The binder, a nanobody, covers a surface of helices, strands and loops on [ribosomal protein bS18]-alanine N-acetyltransferase from Pseudomonadota. This surface mixes aromatic, aliphatic and charged side chains. All structures and outcomes here are computed, and none has been checked by experiment.

Target: MSAPQRSPASVRQRGGAAAPGHGLRLRPMTAADLDAVIEIEHAAYGFPWTRGNFVDSLAAGHRGELLVHANGSVIGYCLAMRGVDEMHLLNLTVAPRHQRQGHACRLLDALERHCRALGIGRIWLEVRMSNAGARRLYLRRGFVETGLRRGYYPAGAAGREDALVMQLELPAGRSDAPSDALDR

Starting nanobody: QVQLVETGGGLVQAGGSLRLSCAASGRGFRMYAMAWFRQAPGTEREFVALIDYRGYTKYADSVKGRFVISRDNDKNMAYLQMNSLKSEDTAIYYCGAASVFGPRLGRPVSEYQYWGQGTQVTVSS

The predicted pose of the binder on its target:
């Protein structure tokens, strides 16, 4: 079974002016949402997370956040795990019919705000080498490639596919902490 | 939180095989990386193998081709199949679990939050 699936190829559209923020809402994922989440996950990926993965992610205290339309439908979701000094983006997904409308960016913006509020200075993730859309999104968001995990993902009859490891440094604002590590 | 119990250690002749099991209790097993480390007297605990939540595996060079790590998420178990055992494989084997799947890929001991009590493996000639 493969590594975490990545975000779909969502695109922030220049011309595609924003879909209205009207009725779009971010809220915590709970177990009650999993039927809808799993439907999206299976539609979005060839190697989706299982229900057990979502259940265990929530039970482990991972941050699950949904983007929900005013009509009640789930548009997308993000799961992330807080480490000591970093946030691991585990799953970022937008339902296929809602892609290319900036929703992945909305979910990432929320994650970045959460990280800054907690003083977390880095987000990192894995992404398939072949997922050009997600890679382009992450590069535009300021992620940089920091590593490679050979054969990380299954690729069916094609065997295995490498993962890029990417990281985003979140700049700390001016800090009241001891100025910098070298003064300590 | 998570409690880990290793079983399956024992005395085995060189060239033989053993299968170690690590039973995990608690919530969230499917999302943990599971690993085996080992420690011989007078040495540091050293990395043997890991399996992450998606099933990606890594092995220490000294055990590649001889050991196989696996997991059964329905039973909350991780396993280490050890084949072609050598005297230098003699050690206490520890199961570790980590909720963080960092870019470091879980090789350092310090990345593991939960440990079992260990099971002795002794390989005799």
């Amino acid at each position: 079974m493969s590594a975490p699936q990545r975000s779909p190829a969502s695109v922030r559209q220049r011309g595609g002016a924003a879909a209205p923020g009207h009725g779009l809402r971010l809220r915590p994922m709970t177990a009650a949402d999993l039927d809808a989440v799993i439907e999206i996950e299976h539609a979005a990926y060839g190697f989706p997370w299982t229900r057990g993965n979502f259940v265990d992610s929530l039970a482990a205290g991972h941050r699950g956040e949904l983007l929900v339309h005013a009509n009640g439908s789930v548009i997308g979701y993000c799961l992330a795990m807080r480490g000591v000094d970093e946030m691991h983006l585990l799953n970022l997904t937008v339902a296929p019919r809602h892609q290319r409308q900036g929703h992945a960016c909305r979910l990432l913006d929320a994650l970045e705000r959460h990280c800054r509020a907690l003083g977390i200075g880095r987000i990192w993730l894995e992404v398939r080498m072949s997922n050009a859309g997600a890679r382009r999104l992450y590069l535009r968001r300021g992620f940089v490639e920091t590593g490679l995990r050979r054969g990380y993902y299954p690729a069916g009859a094609a065997g295995r596919e490498d993962a890029l490891v990417m990281q985003l440094e979140l700049p700390a604002g001016r800090s009241d902490a001891p100025s910098d590590a070298l003064d300590r | 939180q998570v409690q880990l119990v290793e079983t399956g250690g024992g005395l085995v002749q060189a060239g033989g095989s053993l299968r170690l099991s690590c039973a995990a209790s608690g919530r969230g097993f499917r999302m943990y990386a599971m690993a085996w480390f080992r420690q011989a007297p007078g040495t540091e605990r050293e990395f043997v193998a890991l399996i992450d939540y998606r099933g990606y595996t890594k092995y220490a060079d000294s055990v590649k081709g001889r050991f196989v790590i696996s997991r059964d998420n329905d039973k909350n178990m991780a396993y280490l199949q050890m084949n072609s055992l050598k005297s230098e494989d003699t050690a206490i084997y520890y199961c570790g679990a980590a909720s963080v799947f960092g870019p470091r890929l879980g090789r350092p001991v310090s990345e593991y939050q939960y440990w079992g009590q260990g099971t002795q493996v002794t390989v005799s000639s």

Numbering runs sequentially along each chain, without an antibody scheme. Substitutions are always in the binder, and each variant is compared with the parent sequence, the best design up to that point.

## Variant 1

Q: Would you expect R27K+Y56K to loosen the binder's hold on the target?

A: Yes, the predicted hold loosens greatly. In the parent, CDR1's R27 rests on target A59 and CDR2's Y56 on target Y152. The variant has no reliable pose. Lysine keeps arginine's charge but cannot replace an aromatic face, so Y56K is the likelier culprit.

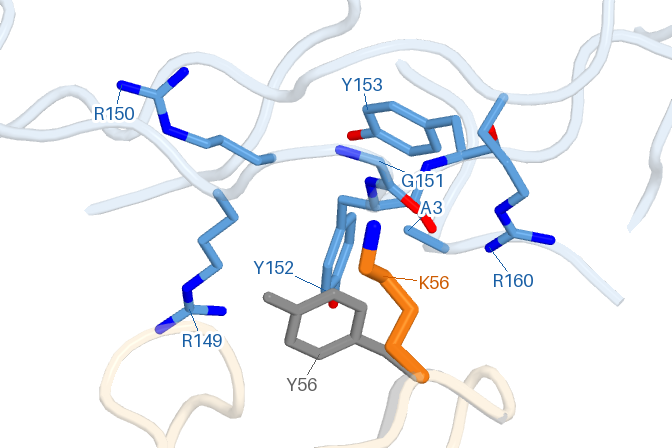
Y56K on the parent's pose near target R149 and Y152, with the old side chain gray, the new one orange and target residues blue. These views use one predicted model apiece and draw its polar contacts as dashes; only those that persist from model to model count as bonds in the text.

## Variant 2

Q: Is Y53F+S99A+V100E worse at binding than the parent sequence?

A: No, it is predicted to be better, and is carried forward. Binder F53 drops a hydroxyl but keeps its hydrophobic packing on target W49 and L90. In CDR3, A99 still only grazes target M81, as does E100, whereas valine packed on target G83. Binder R54 gains a salt bridge to target E126 and a hydrogen bond to L90's backbone. These may explain the gain, though no single substitution can be credited.

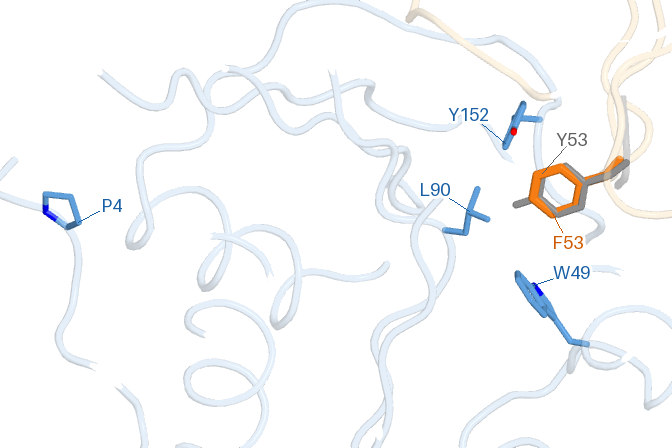
Y53F beside target W49, L90 and Y152.

## Variant 3

Q: Might F53Y+Y56D+F101L be expected to bind more poorly?

A: Yes, much poorer binding is expected, and the pose becomes uncertain. Binder Y53 was compatible with the starting pose, and F101 only brushes target M81, E86 and W124. Suspicion falls on Y56D, which replaces a ring packed against target R149 and Y152 with a short acid.

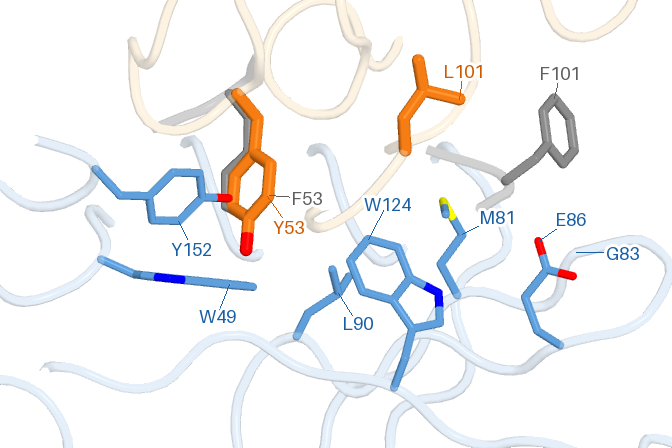
F53Y+F101L on the parent's pose near target W49, M81, L90 and W124.

## Variant 4

Q: Would you expect M31Q+E100Q to loosen the hold?

A: Yes, sharply, in a prediction that settles on no pose. Binder M31, in CDR1, nestles among target W49, N53, D56, S57 and H62, and a polar amide probably fills that niche poorly. Binder E100 has little contact here, though losing its charge could also matter.

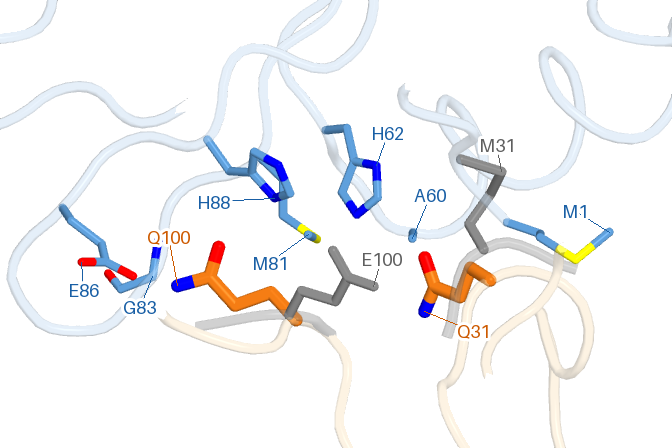
M31Q+E100Q near target H62, M81 and H88.

## Variant 5

Q: Is R54A+F101Y worse at binding than the parent sequence?

A: Yes, it is predicted to be far worse, with no dependable pose. Binder R54 pairs with target E126, hydrogen-bonds to Y152 and L90's backbone, and lies against Y152 and Y153. Alanine has neither the reach nor the charge for this, which probably outweighs adding a hydroxyl to the lightly engaged binder F101.

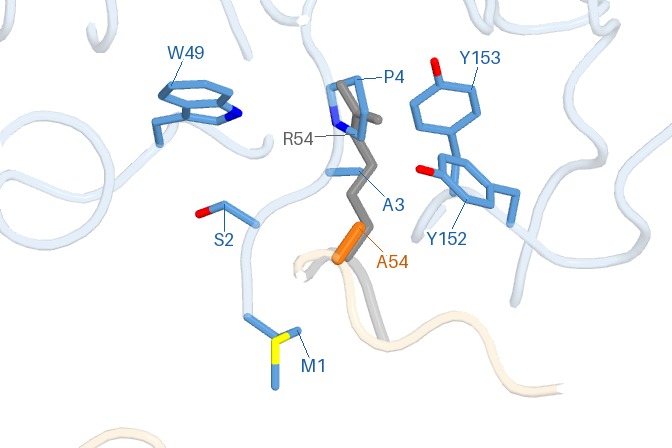
R54A near target W49, Y152 and Y153.

## Variant 6

Q: Might M31I+P103K be expected to bind more poorly?

A: Yes, far poorer binding is expected, and the binder cannot be placed reliably. Isoleucine is hydrophobic, but its branching may not suit methionine's niche by target W49. Binder P103 packs on target W124 and makes a backbone hydrogen bond to R149; lysine would relax the loop and bring positive charge near that arginine.

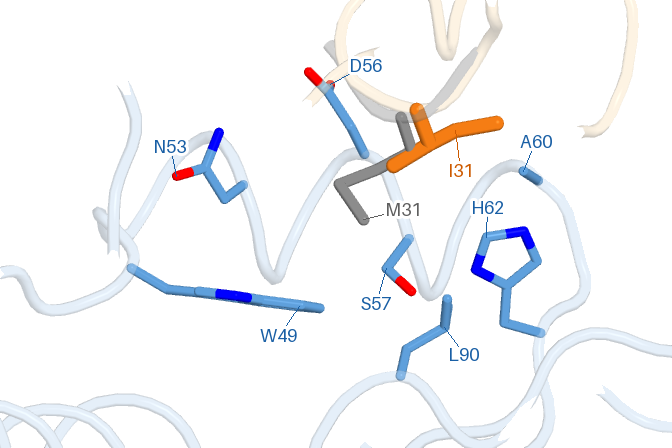
M31I among target W49, N53, D56, S57 and H62.

## Variant 7

Q: Would you expect R54G+Y56M to loosen the hold?

A: Yes, the modelled hold is much looser and the pose unresolved. Glycine gives up the salt bridge to target E126, while methionine replaces the ring against target R149 and Y152. Both substitutions plausibly weaken CDR2's grip around that tyrosine.

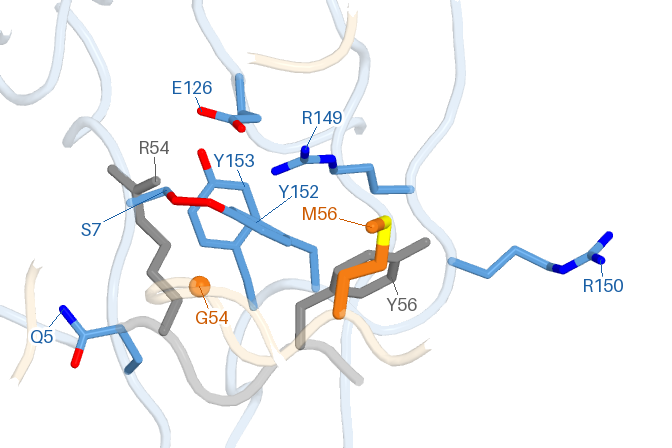
R54G+Y56M near target E126, R149 and Y152.

## Variant 8

Q: Is R54G+L105G worse at binding than the parent sequence?

A: Yes, far worse by prediction, with no trustworthy pose. Binder Y56 remains, yet cannot make up for the loss of R54's polar network together with L105's packing on target R149. Two new glycines may also make the loops too flexible.

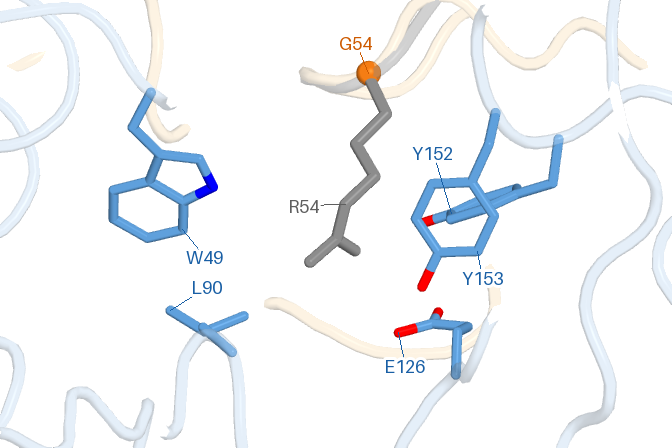
R54G on the parent's pose near target L90, E126, Y152 and Y153.

## Variant 9

Q: Might G55E+V109P be expected to bind more poorly?

A: No; it should bind better, and becomes the parent sequence. Binder position 55 only skims target R160 before and after, and position 109 has no lasting contact, so contacts do not explain the gain. Attraction between glutamate and target R160, or a stiffer CDR3, is conjecture.

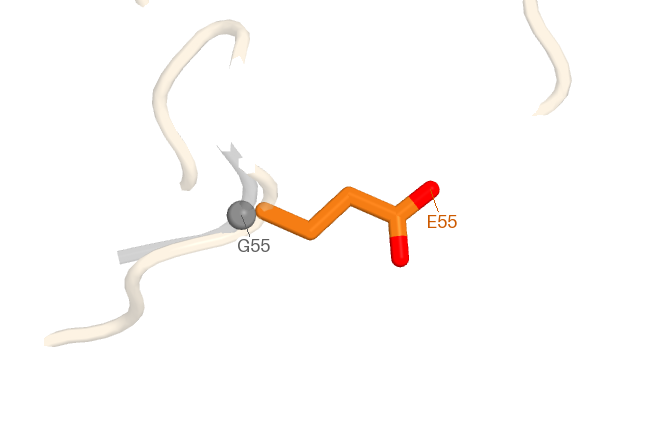
G55E, with no target residue close enough to draw.

## Variant 10

Q: Would you expect F101P+G102A to loosen the hold?

A: No, the predicted hold tightens greatly, and both substitutions are kept. In this parent, binder F101 packs on target M81, H88 and W124; proline sits on M81 and L90 instead. Binder G102 made only glancing contacts, whereas A102 forms a backbone hydrogen bond to target R149.

Their neighbours adjust too. Binder E100 now packs on and hydrogen-bonds to target H88, and binder R104 gains a salt bridge to target E86, although binder P103 leaves target W124. Proline and alanine both restrict the backbone, so together they may hold CDR3 in a better-fitting shape.

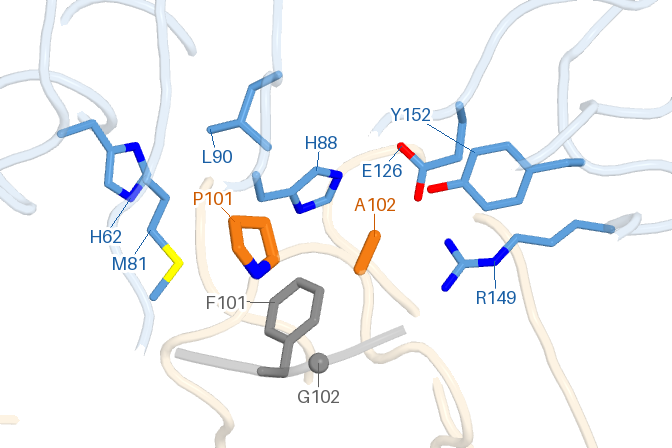
F101P+G102A, with the old binder laid onto the new pose, near target M81, H88, L90 and R149.

## Variant 11

Q: Is G28S+D52T worse at binding than the parent sequence?

A: Yes, it is computed to be far worse, with an uncertain pose. Binder D52 packs on and hydrogen-bonds to target Y152, and neutral, branched threonine may not reproduce that bond. Binder G28 merely grazes target D56 and A59, but glycine's backbone freedom could matter to CDR1.

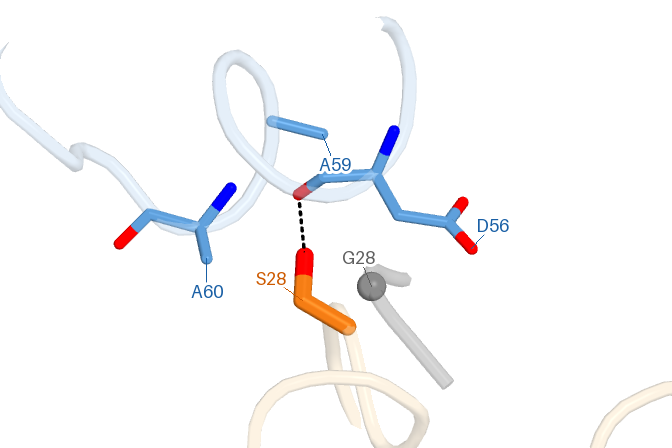
G28S near target D56, A59 and A60.

## Variant 12

Q: Might E100P+R104G be expected to bind more poorly?

A: Yes, much poorer binding is expected, and the binder shifts. Its P100 packs on target M81 in place of glutamate's bond to H88. Glycine forfeits arginine's salt bridge to target E86, hydrogen bond to Q167 and packing on W124. Binder P103 returns to target W124, but binder P101 leaves target L90 and binder F29 loses a backbone bond to target D56. The new packing seems a poor trade for the polar anchors.

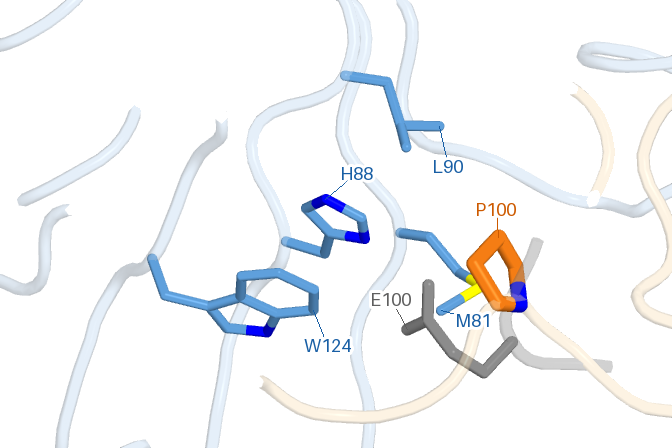
E100P near target M81, H88, L90 and W124.

## Variant 13

Q: Would you expect D52K+E100L+A102W to loosen the hold?

A: Yes, drastically, according to a prediction with no settled pose. Lysine reverses the charge beside target Y152, leucine cannot hydrogen-bond through its side chain to target H88, and tryptophan may crowd the backbone's approach to target R149. Any of these could be responsible.

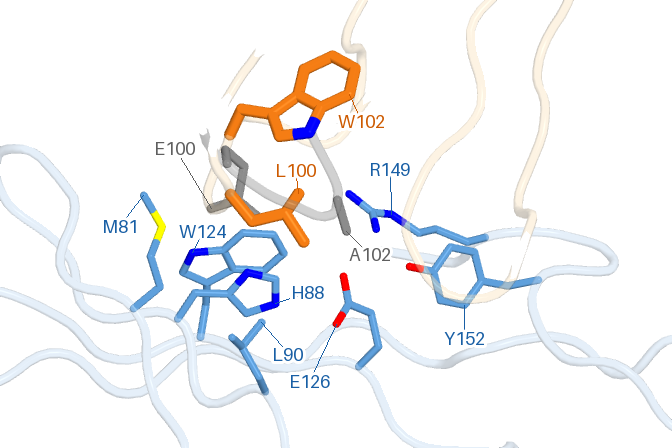
A102W+E100L on the parent's pose near target H88, W124 and R149.

## Variant 14

Q: Is R54G+P103G worse at binding than the parent sequence?

A: Yes, it is predicted to be far worse, and cannot be positioned with confidence. The salt bridge to target E126 again loses its arginine. Binder G103 could in principle keep proline's backbone bond to target R149, but a floppier loop may present it less well.

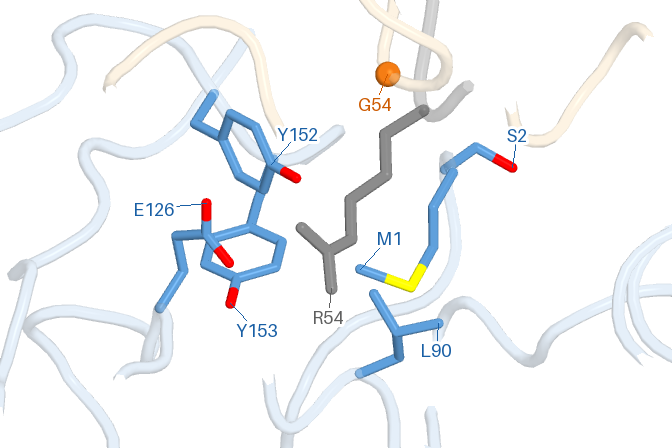
R54G near target L90, E126, Y152 and Y153.

## Variant 15

Q: Might R27H+R54K+E100T be expected to bind more poorly?

A: Yes, far poorer binding is expected, without a clear pose. Lysine keeps the charge facing target E126 but lacks arginine's flat group of hydrogen-bond donors, so charge alone may be insufficient. That remains uncertain, since histidine may not reach target A59, nor threonine target H88.

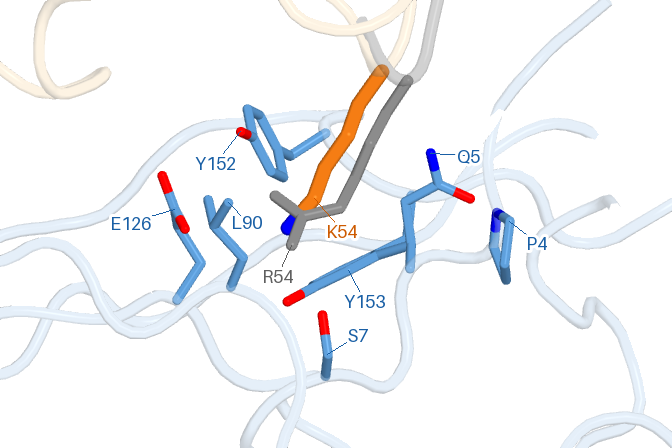
R54K near target L90, E126, Y152 and Y153.

## Variant 16

Q: Would you expect R30L+E100Y to loosen the hold?

A: Yes, the predicted hold loosens greatly. Binder L30 keeps the packing on target G52 and D56 and the backbone bond to D56, but loses the salt bridge. Binder Y100 abandons target H88 for M81 and G83. Although binder R54 gains a backbone bond to target R160, binder F29 and A102 lose theirs, and binder Y56 leaves target G151. Packing alone apparently cannot replace these charged side chains.

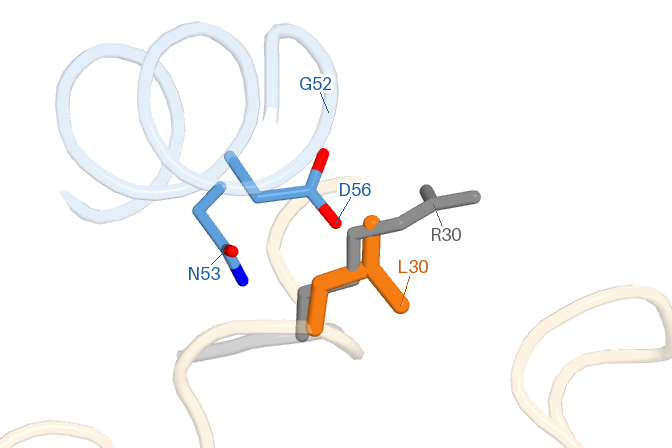
R30L beside target G52, N53 and D56.

## Variant 17

Q: Is M31I+A102G+R104Y worse at binding than the parent sequence?

A: Yes, it is modelled as far worse, with no credible pose. Isoleucine again alters the fit near target W49, and glycine may unsettle the backbone bond to target R149. Tyrosine could pack on target W124 but cannot form a salt bridge with E86.

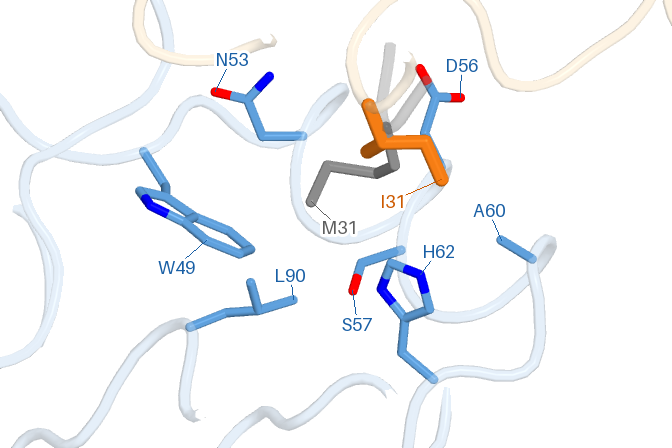
M31I among target W49, D56, H62 and L90.

## Variant 18

Q: Might G28R+F29L+P101N be expected to bind more poorly?

A: Yes, much poorer binding is expected, in a displaced pose. Binder R28 only grazes target D56, binder L29 and R30 lose their backbone bonds to it, and binder R27 leaves target A59. Binder N101 trades proline's packing on target M81 and L90 for H88 and W124, with a backbone bond to H88. New contacts, including a salt bridge from binder D52 to target R149, apparently cannot offset the disturbed CDR1 and lost proline.

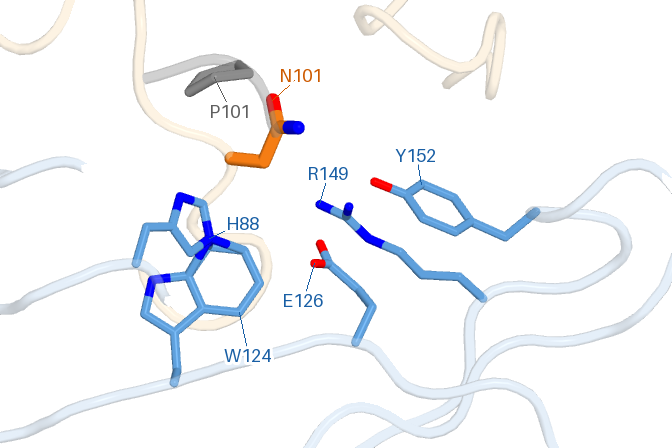
P101N, with the old binder laid onto the new pose, near target H88, W124 and R149.

## What the target wants

The best design is variant 10, which carries Y53F+G55E+S99A+V100E+F101P+G102A+V109P. It has a confidently modelled interface and is predicted to bind far better than the start.

Final nanobody: QVQLVETGGGLVQAGGSLRLSCAASGRGFRMYAMAWFRQAPGTEREFVALIDFREYTKYADSVKGRFVISRDNDKNMAYLQMNSLKSEDTAIYYCGAAAEPAPRLGRPPSEYQYWGQGTQVTVSS

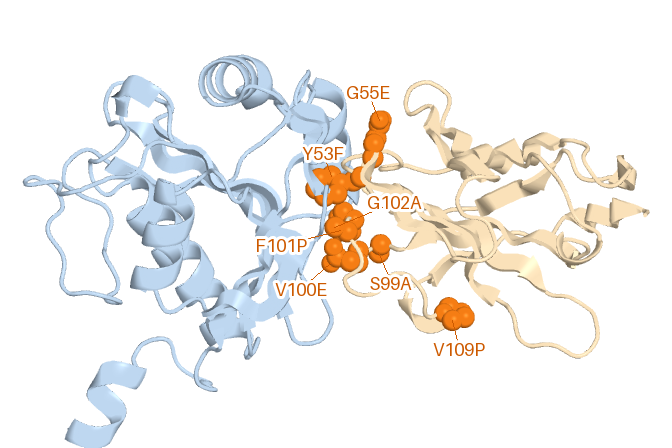
The final complex, with the target pale blue, the binder pale orange and side chains differing from the start as orange spheres.

Because substitutions come in groups, each position's preference is an inference. In CDR1, the predictions favor arginine at 30 against target D56 and flexible, hydrophobic methionine at 31 beside target W49. In CDR2, they favor arginine at 54 reaching target E126, phenylalanine at 53 on target W49, and aspartate at 52 and tyrosine at 56 against target Y152. In CDR3, they favor a compact, restrained proline-alanine-proline at 101–103, flanked by glutamate at 100 for target H88 and arginine at 104 for target E86.

They disfavor replacing binder M31, R54 or Y56, trading the charged anchors for hydrophobic side chains, and introducing glycine into the contacting stretch of CDR3.